The target is StbC, a fimbrial outer membrane usher protein from Salmonella enterica; the sequence used here may represent a single domain. The site consists mostly of β-strands, with an adjoining loop and one helical residue, and it mixes aromatic and aliphatic side chains with polar and charged ones.

Target sequence: MVPYAGAIARVNFATISGKAVLISVKMPDGGIPPMGADVFNGEGTNIGMVGQSGQIYARIAHPSGSLLVRWGTGANQRCRVAYQLDLHTKEPFLYLNKICEKE

Starting nanobody sequence: QVQLQESGGGLVQAGGSLRLSCAASGRGFNILAMGWYRQAPGKERELVATIATPFLAEYADSVRGRFTIARDNAKNTVYLQMNSLNPEDTAVYYCNAHAQSRSTGSLYEYWGQGTQVTVSS

This is the structural model for those sequences.
Amino acid sequence: MVPYAGAIARVNFATISGKAVLISVKMPDGGIPPMGADVFNGEGTNIGMVGQSGQIYARIAHPSGSLLVRWGTGANQRCRVAYQLDLHTKEPFLYLNKICEKE
Amino acid sequence: QVQLQESGGGLVQAGGSLRLSCAASGRGFNILAMGWYRQAPGKERELVATIATPFLAEYADSVRGRFTIARDNAKNTVYLQMNSLNPEDTAVYYCNAHAQSRSTGSLYEYWGQGTQVTVSS
Repeated sequence: MVPYAGAIARVNFATISGKAVLISVKMPDGGIPPMGADVFNGEGTNIGMVGQSGQIYARIAHPSGSLLVRWGTGANQRCRVAYQLDLHTKEPFLYLNKICEKE
Repeated sequence: QVQLQESGGGLVQAGGSLRLSCAASGRGFNILAMGWYRQAPGKERELVATIATPFLAEYADSVRGRFTIARDNAKNTVYLQMNSLNPEDTAVYYCNAHAQSRSTGSLYEYWGQGTQVTVSS
């Protein structure tokens, strides 16, 4: 994480695309992916991570798709979130609740 | 329920600075994001700034570069540092929070009562 939120971090993010989305996830058994799990879009790009309490923070440019949440190499260390977004809203952040399905 | 308490408003000369604070209180909620909106007389309420993490924040174009939003997660408190104020910034400033109930997972939006900021020439 960038320890200083000033000029260096802002320079490294000169182009920000996609809508800011906060997704609260649970797995079907009621568990949550561990904090720090990586989140990948359908193209395989790391677009975010799982934060505290199963919250995904990401910028998403596509109105629908599937996110891969991964915290290891095993089949039980990943799950998927299907999403649909209204990108035409004027709200600064989008807030979703989703189930993260295995496989 | 989440309750929001704003402070820091007041009267300031053009070119001056103010710092707004808003503390969120309540049990059983995760506060996902906090922010500030403002409403001048005869105008619609508009976004000023909102923040989820230190690296995920949005600003209105009219305040970008002059205002800085910051959040203290340990205190569930958001701050708005307002520099280079001009009379166009005169408005009631409202604290806003988006929260998720830990027990139900439901999402809620909460608003403060507002604090007046007046910038004189």

Residues are numbered sequentially along each chain, not by an antibody scheme. All structures and binding outcomes here are computed predictions, and none has been measured experimentally.

The starting nanobody rests Leu32 and Ala33 of CDR1 against target Tyr95. Its CDR2 covers target Tyr57 and Phe93 and forms a salt bridge to Arg59, while CDR3 hydrogen-bonds to target Ser24, Tyr95 and Asn97. Each candidate is built from and compared with the reference, the best design so far, and its swaps are carried forward only if it becomes the new reference.

L32I, in CDR1, makes predicted binding much weaker. Leu32 lies against target Gln55 and Tyr95, whereas the isoleucine variant cannot be placed reliably. The side chains are equal in size, so branching nearer the backbone may be what spoils the fit.

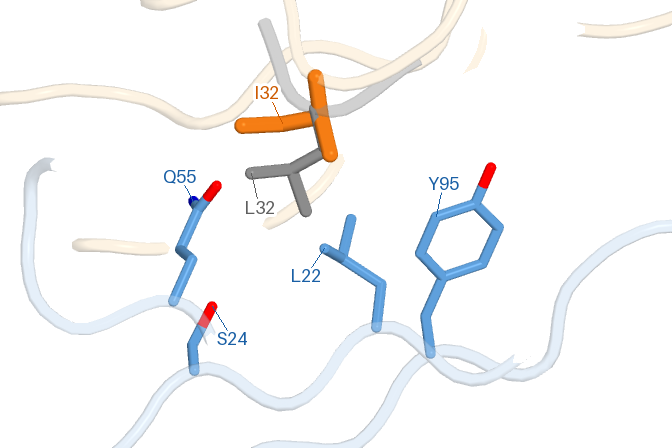
L32I is shown near target Gln55 and Tyr95, with the old side chain gray, the new one orange and target residues blue. Only one of the repeated predictions is pictured each time, with dashes for its possible hydrogen bonds; a bond that most other predictions lack is treated as absent in the text.

H98F, in CDR3, comes out far behind in the prediction. His98 both touches and hydrogen-bonds to target Tyr95. Phenylalanine keeps a ring but is larger and lacks polar nitrogens, which may explain why no dependable complex emerges.

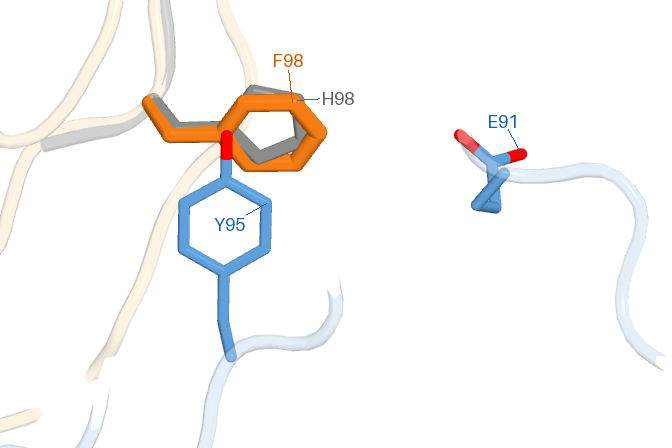
H98F is overlaid on the reference pose beside target Glu91 and Tyr95.

L56N/L107F is expected to be a much weaker binder. Leu56 in CDR2 contacts target Ala20, Tyr57 and Phe93, and Leu107 in CDR3 contacts target Tyr95; after the swaps, the docking is uncertain. A polar amide may suit the first patch poorly, but this candidate alone cannot separate the two effects.

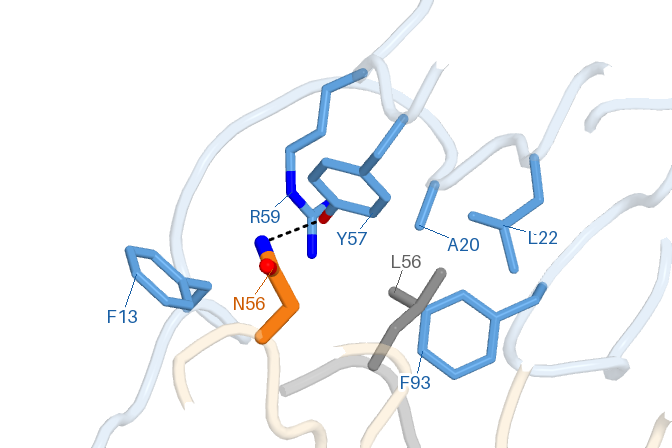
L56N is shown among target Ala20, Tyr57 and Phe93.

L56R is computed to be strongly unfavorable, leaving no reliable binding mode. It puts a positive charge on that same largely hydrophobic patch, near target Arg59, so both desolvation and repulsion are plausible costs.

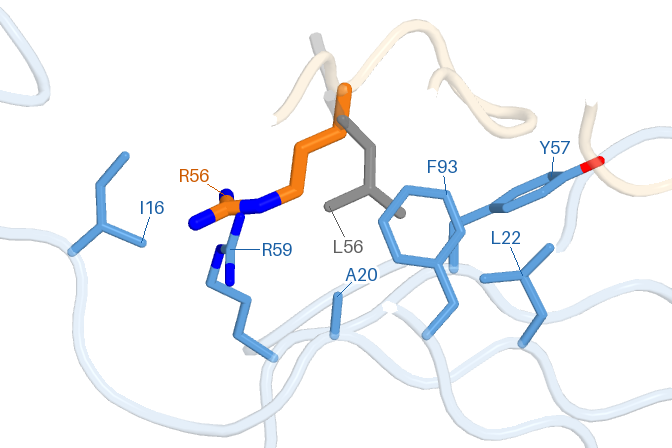
L56R is overlaid on the reference pose near target Tyr57, Arg59 and Phe93.

With I51G, in CDR2, predicted binding is far weaker. Ile51 only grazes target Phe93, so lost contact hardly explains why the complex becomes uncertain. The side chain may instead support the nanobody's own structure.

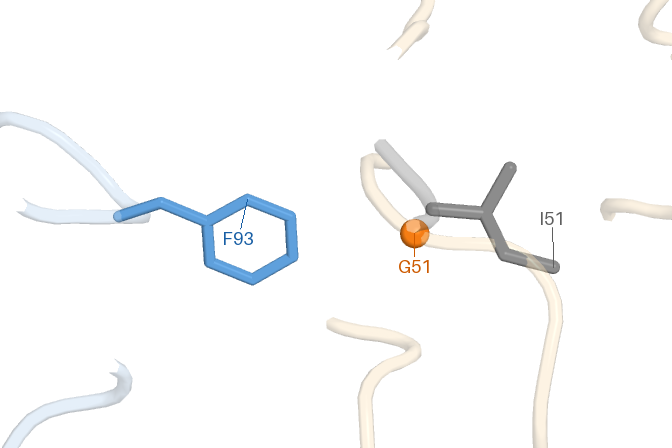
I51G is superimposed on the reference pose beside target Phe93.

I51F also falls far behind in the prediction, again without a trustworthy placement. Since both removing and enlarging the side chain are costly, this position probably needs something close to isoleucine's shape.

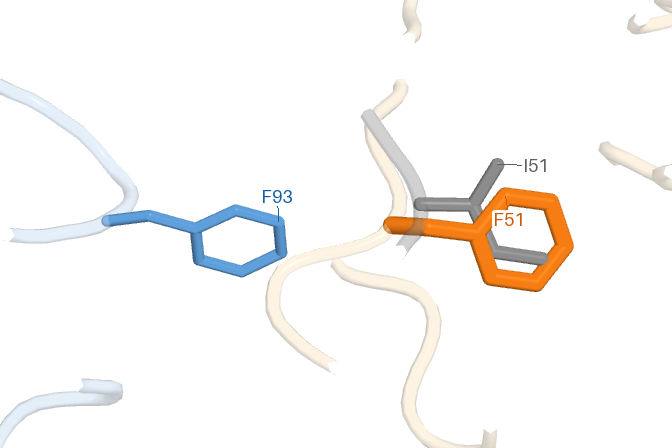
I51F is laid onto the reference pose next to target Phe93.

T53N, in CDR2, leaves predicted binding about the same. Thr53 touches target Tyr57, while asparagine touches target Tyr4 instead, apparently an even trade. The reference keeps threonine.

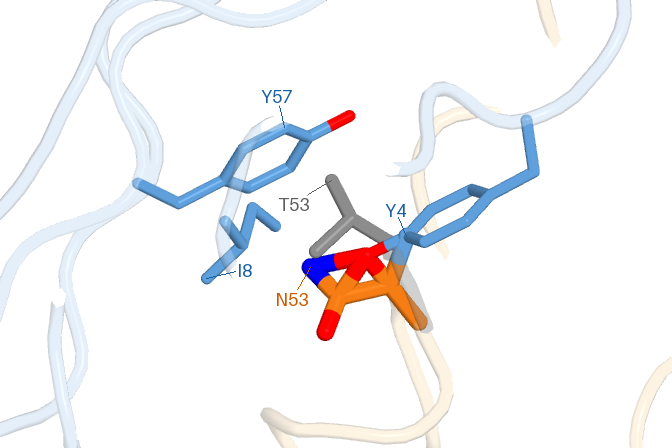
T53N appears with target Tyr4, Ile8 and Tyr57.

F55Y/A57P, in CDR2, is expected to bind much more weakly. Binder Phe55 has no consistent target partner, and Ala57 only brushes target Arg59 and Phe93, yet the variant has no settled pose. Proline restricts the backbone and removes its amide hydrogen, but tyrosine's added hydroxyl could also contribute.

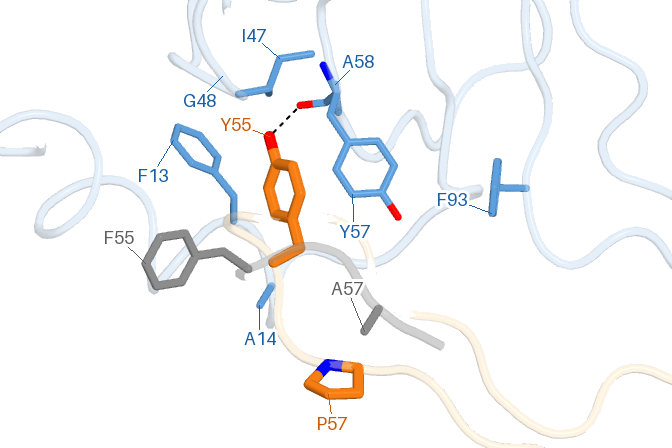
F55Y/A57P is shown with target Phe13, Tyr57 and Phe93.

F55A is computed to be highly unfavorable. Target contacts do not explain the loss of a reliable pose; the ring of Phe55 may help shape CDR2.

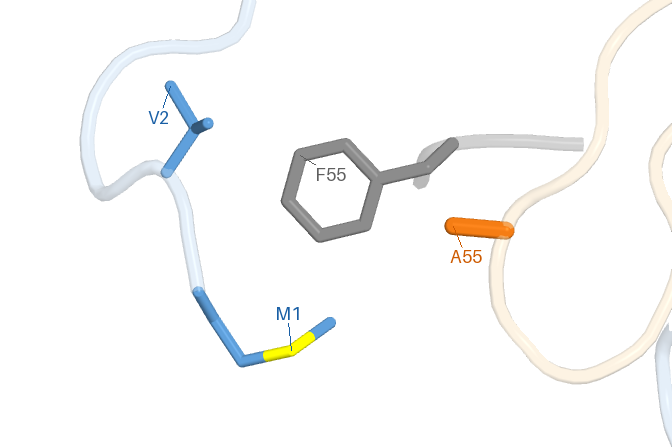
F55A is overlaid on the reference pose with target Met1 and Val2.

L107F alone makes predicted binding much stronger and becomes the reference. Leucine reaches only target Tyr95, whereas phenylalanine lies along Tyr95, Leu96 and Asn97. Broader coverage of this strand seems to outweigh the contacts lost between binder Leu32, Ala33 and Leu56 and target Gln55, Tyr95 and Phe93, respectively. The result also points to L56N as the liability in the earlier pair.

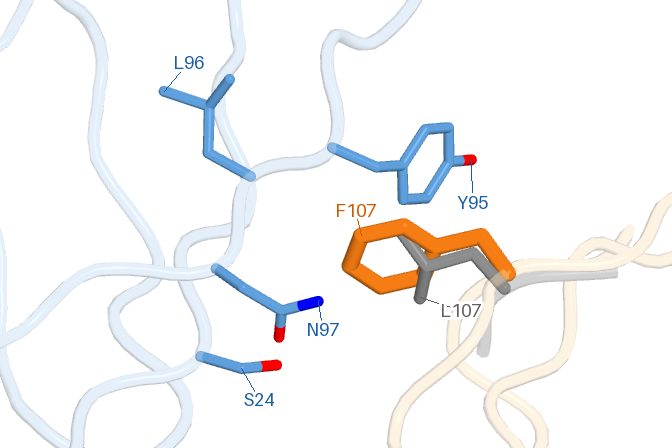
L107F is shown beside target Tyr95, Leu96 and Asn97.

A33P, in CDR1, comes out far behind in the prediction. Alanine's methyl group sits against target Phe93, and with proline the nanobody has no convincing placement. The proline ring may distort the backbone or crowd this contact.

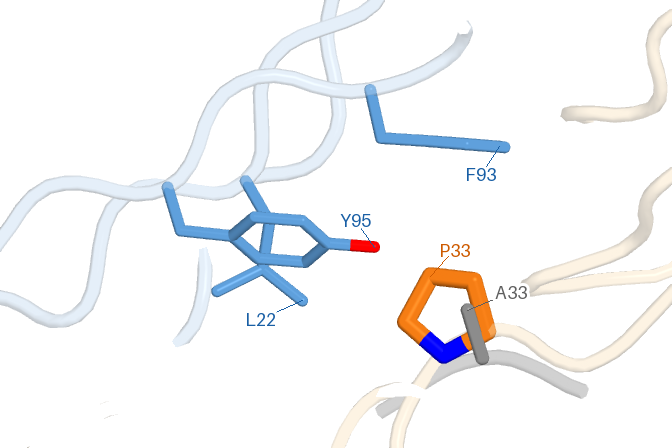
A33P appears near target Leu22, Phe93 and Tyr95.

Q100R/F107I, in CDR3, is expected to be a weaker binder. Gln100 hydrogen-bonds to target Ser24 and Asn97; arginine instead leans on Ser24 and bonds to the backbone of target Ser53. Ile107 retains only target Tyr95 from the phenylalanine's footprint. Binder Leu32 regains target Gln55 and His98 gains a hydrogen bond to target Tyr95, apparently without compensating. Either swap could account for the decline.

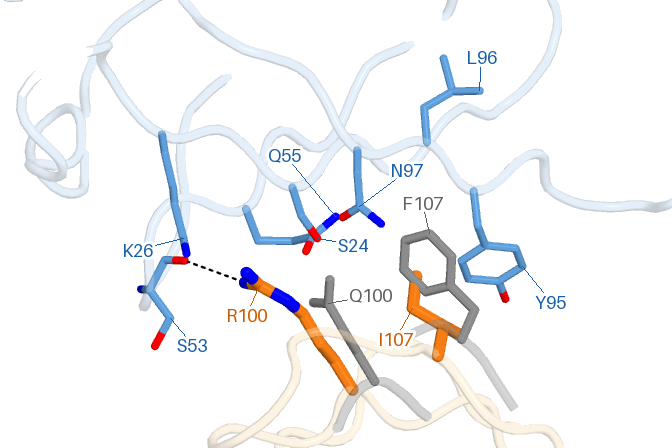
Q100R/F107I is shown with target Ser24, Ser53, Tyr95 and Asn97.

G105E, in CDR3, is computed to be favorable and joins L107F in the reference. The backbone hydrogen bond to target Asn97 survives, and the new carboxylate forms a salt bridge with target Lys26. The gain probably comes from adding a charge pair while preserving the existing bond.

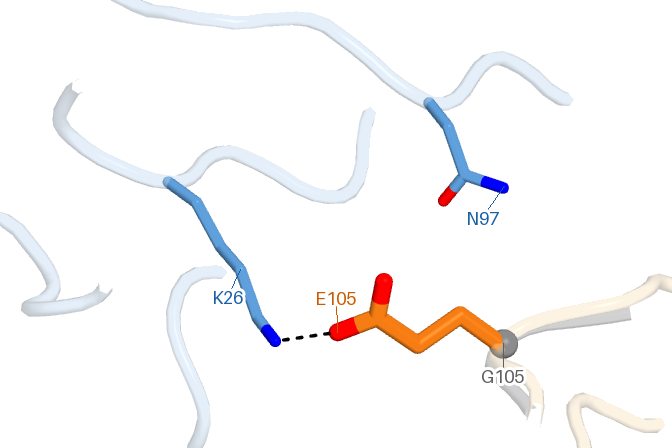
G105E appears beside target Lys26 and Asn97.

With A33H, predicted binding is much weaker. In the current reference Ala33 nestles against target Phe93 and Tyr95, and histidine leaves the docking unresolved. Together with the proline result, this suggests room for little more than a methyl group.

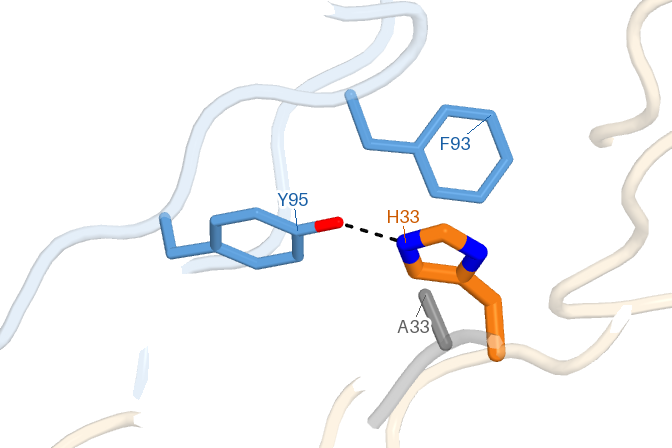
A33H is shown against target Phe93 and Tyr95.

A52Q/E58Y, in CDR2, lands far behind in the prediction, with no dependable pose. Ala52 fits against target Leu22, Tyr57 and Phe93, where glutamine may be too long and polar. Glu58 touches target Pro92 and Phe93 and makes a salt bridge with Arg59 that tyrosine cannot replace. The two costs cannot be separated.

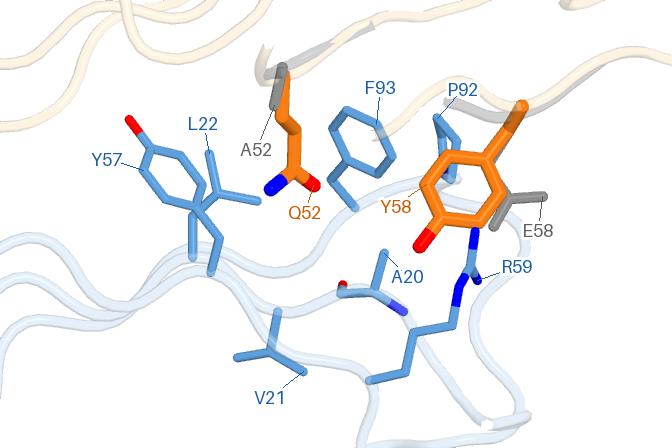
A52Q/E58Y is overlaid on the reference pose near target Leu22, Tyr57, Arg59 and Phe93.

L56F/A57T comes out ahead in the prediction, and both swaps enter the reference. Leu56 at this stage touches target Ala20, Tyr57 and Arg59; phenylalanine spreads across target Phe13, Ala20, Val21, Leu22, Tyr57, Ala58 and Phe93, while binder Ala52 loses Leu22. Thr57 keeps the backbone hydrogen bond that Ala57 makes to target Arg59. Fuller hydrophobic packing is a likely explanation, although threonine's share is not isolated.

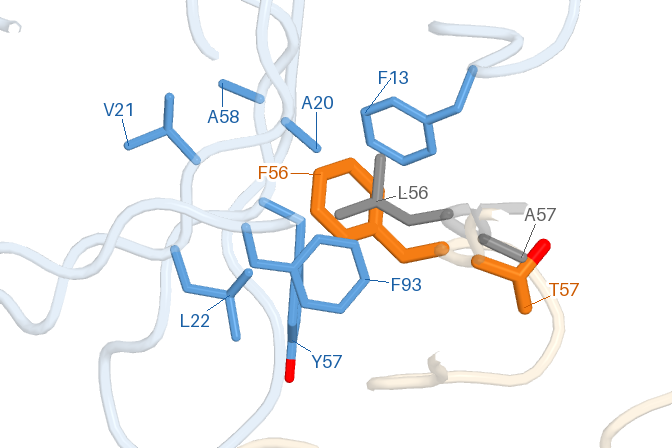
L56F/A57T is shown among target Phe13, Ala20, Leu22, Tyr57 and Phe93.

H98F, tried on this reference, is again computed to be strongly unfavorable. Both rings rest on target Tyr95, but binder Phe56 loses touch with target Phe13. His98 has no hydrogen bond to Tyr95 in this reference, so losing that bond cannot explain both results, and the local contacts leave the cause open.

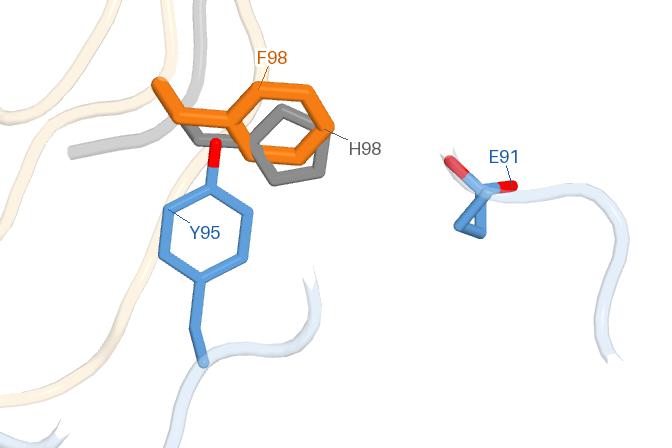
H98F appears next to target Glu91 and Tyr95.

F56L/F107V makes predicted binding weaker. Leu56 retreats to target Ala20, Tyr57 and Arg59, and Val107 reaches only target Tyr95. Binder Ala52 recovers target Leu22, and His98 its hydrogen bond to target Tyr95, but these seem not to offset the reduced coverage. How much each ring contributes remains unresolved.

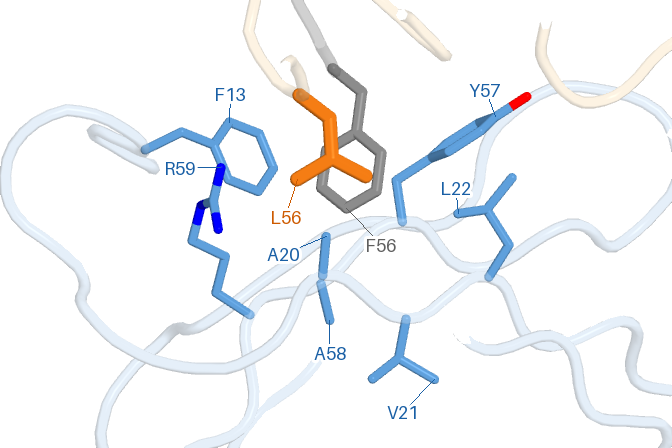
F56L is shown with target Phe13, Ala20, Tyr57 and Arg59.

The best design overall carries L56F/A57T/G105E/L107F. It is expected to be a much stronger binder than the starting nanobody, and its interface is modelled with confidence.

Final sequence: QVQLQESGGGLVQAGGSLRLSCAASGRGFNILAMGWYRQAPGKERELVATIATPFFTEYADSVRGRFTIARDNAKNTVYLQMNSLNPEDTAVYYCNAHAQSRSTESFYEYWGQGTQVTVSS

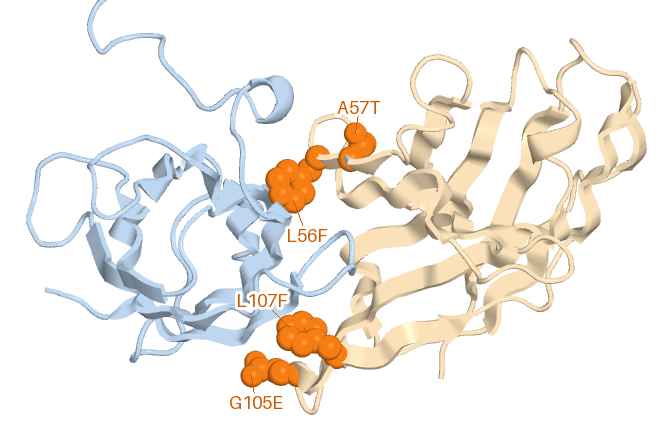
The final complex is shown with the target pale blue, the binder pale orange and the side chains that differ from the start as orange spheres.

Against this target, the predictions favor aromatic side chains at two binder positions: Phe107 along the target strand from Tyr95 to Asn97, and Phe56, accompanied by Thr57, in the hydrophobic patch around target Ala20, Leu22, Tyr57 and Phe93. The favored design also sets Glu105 and Glu58 opposite target Lys26 and Arg59, and keeps the amide of Gln100 bonded to target Ser24 and Asn97. Binder Glu109 lies near target Glu91, a like-charge pairing whose effect is untested.

The predictions further favor keeping binder Leu32 and His98 against target Tyr95, a small Ala33 against target Phe93, and probably a small Ala52. Ile51 and Phe55 are best retained despite scant target contact, while position 53 tolerates asparagine. They disfavor polar or positive residues at binder position 56, proline or bulk at 33, phenylalanine at 98, and smaller aliphatic side chains in place of the two added rings.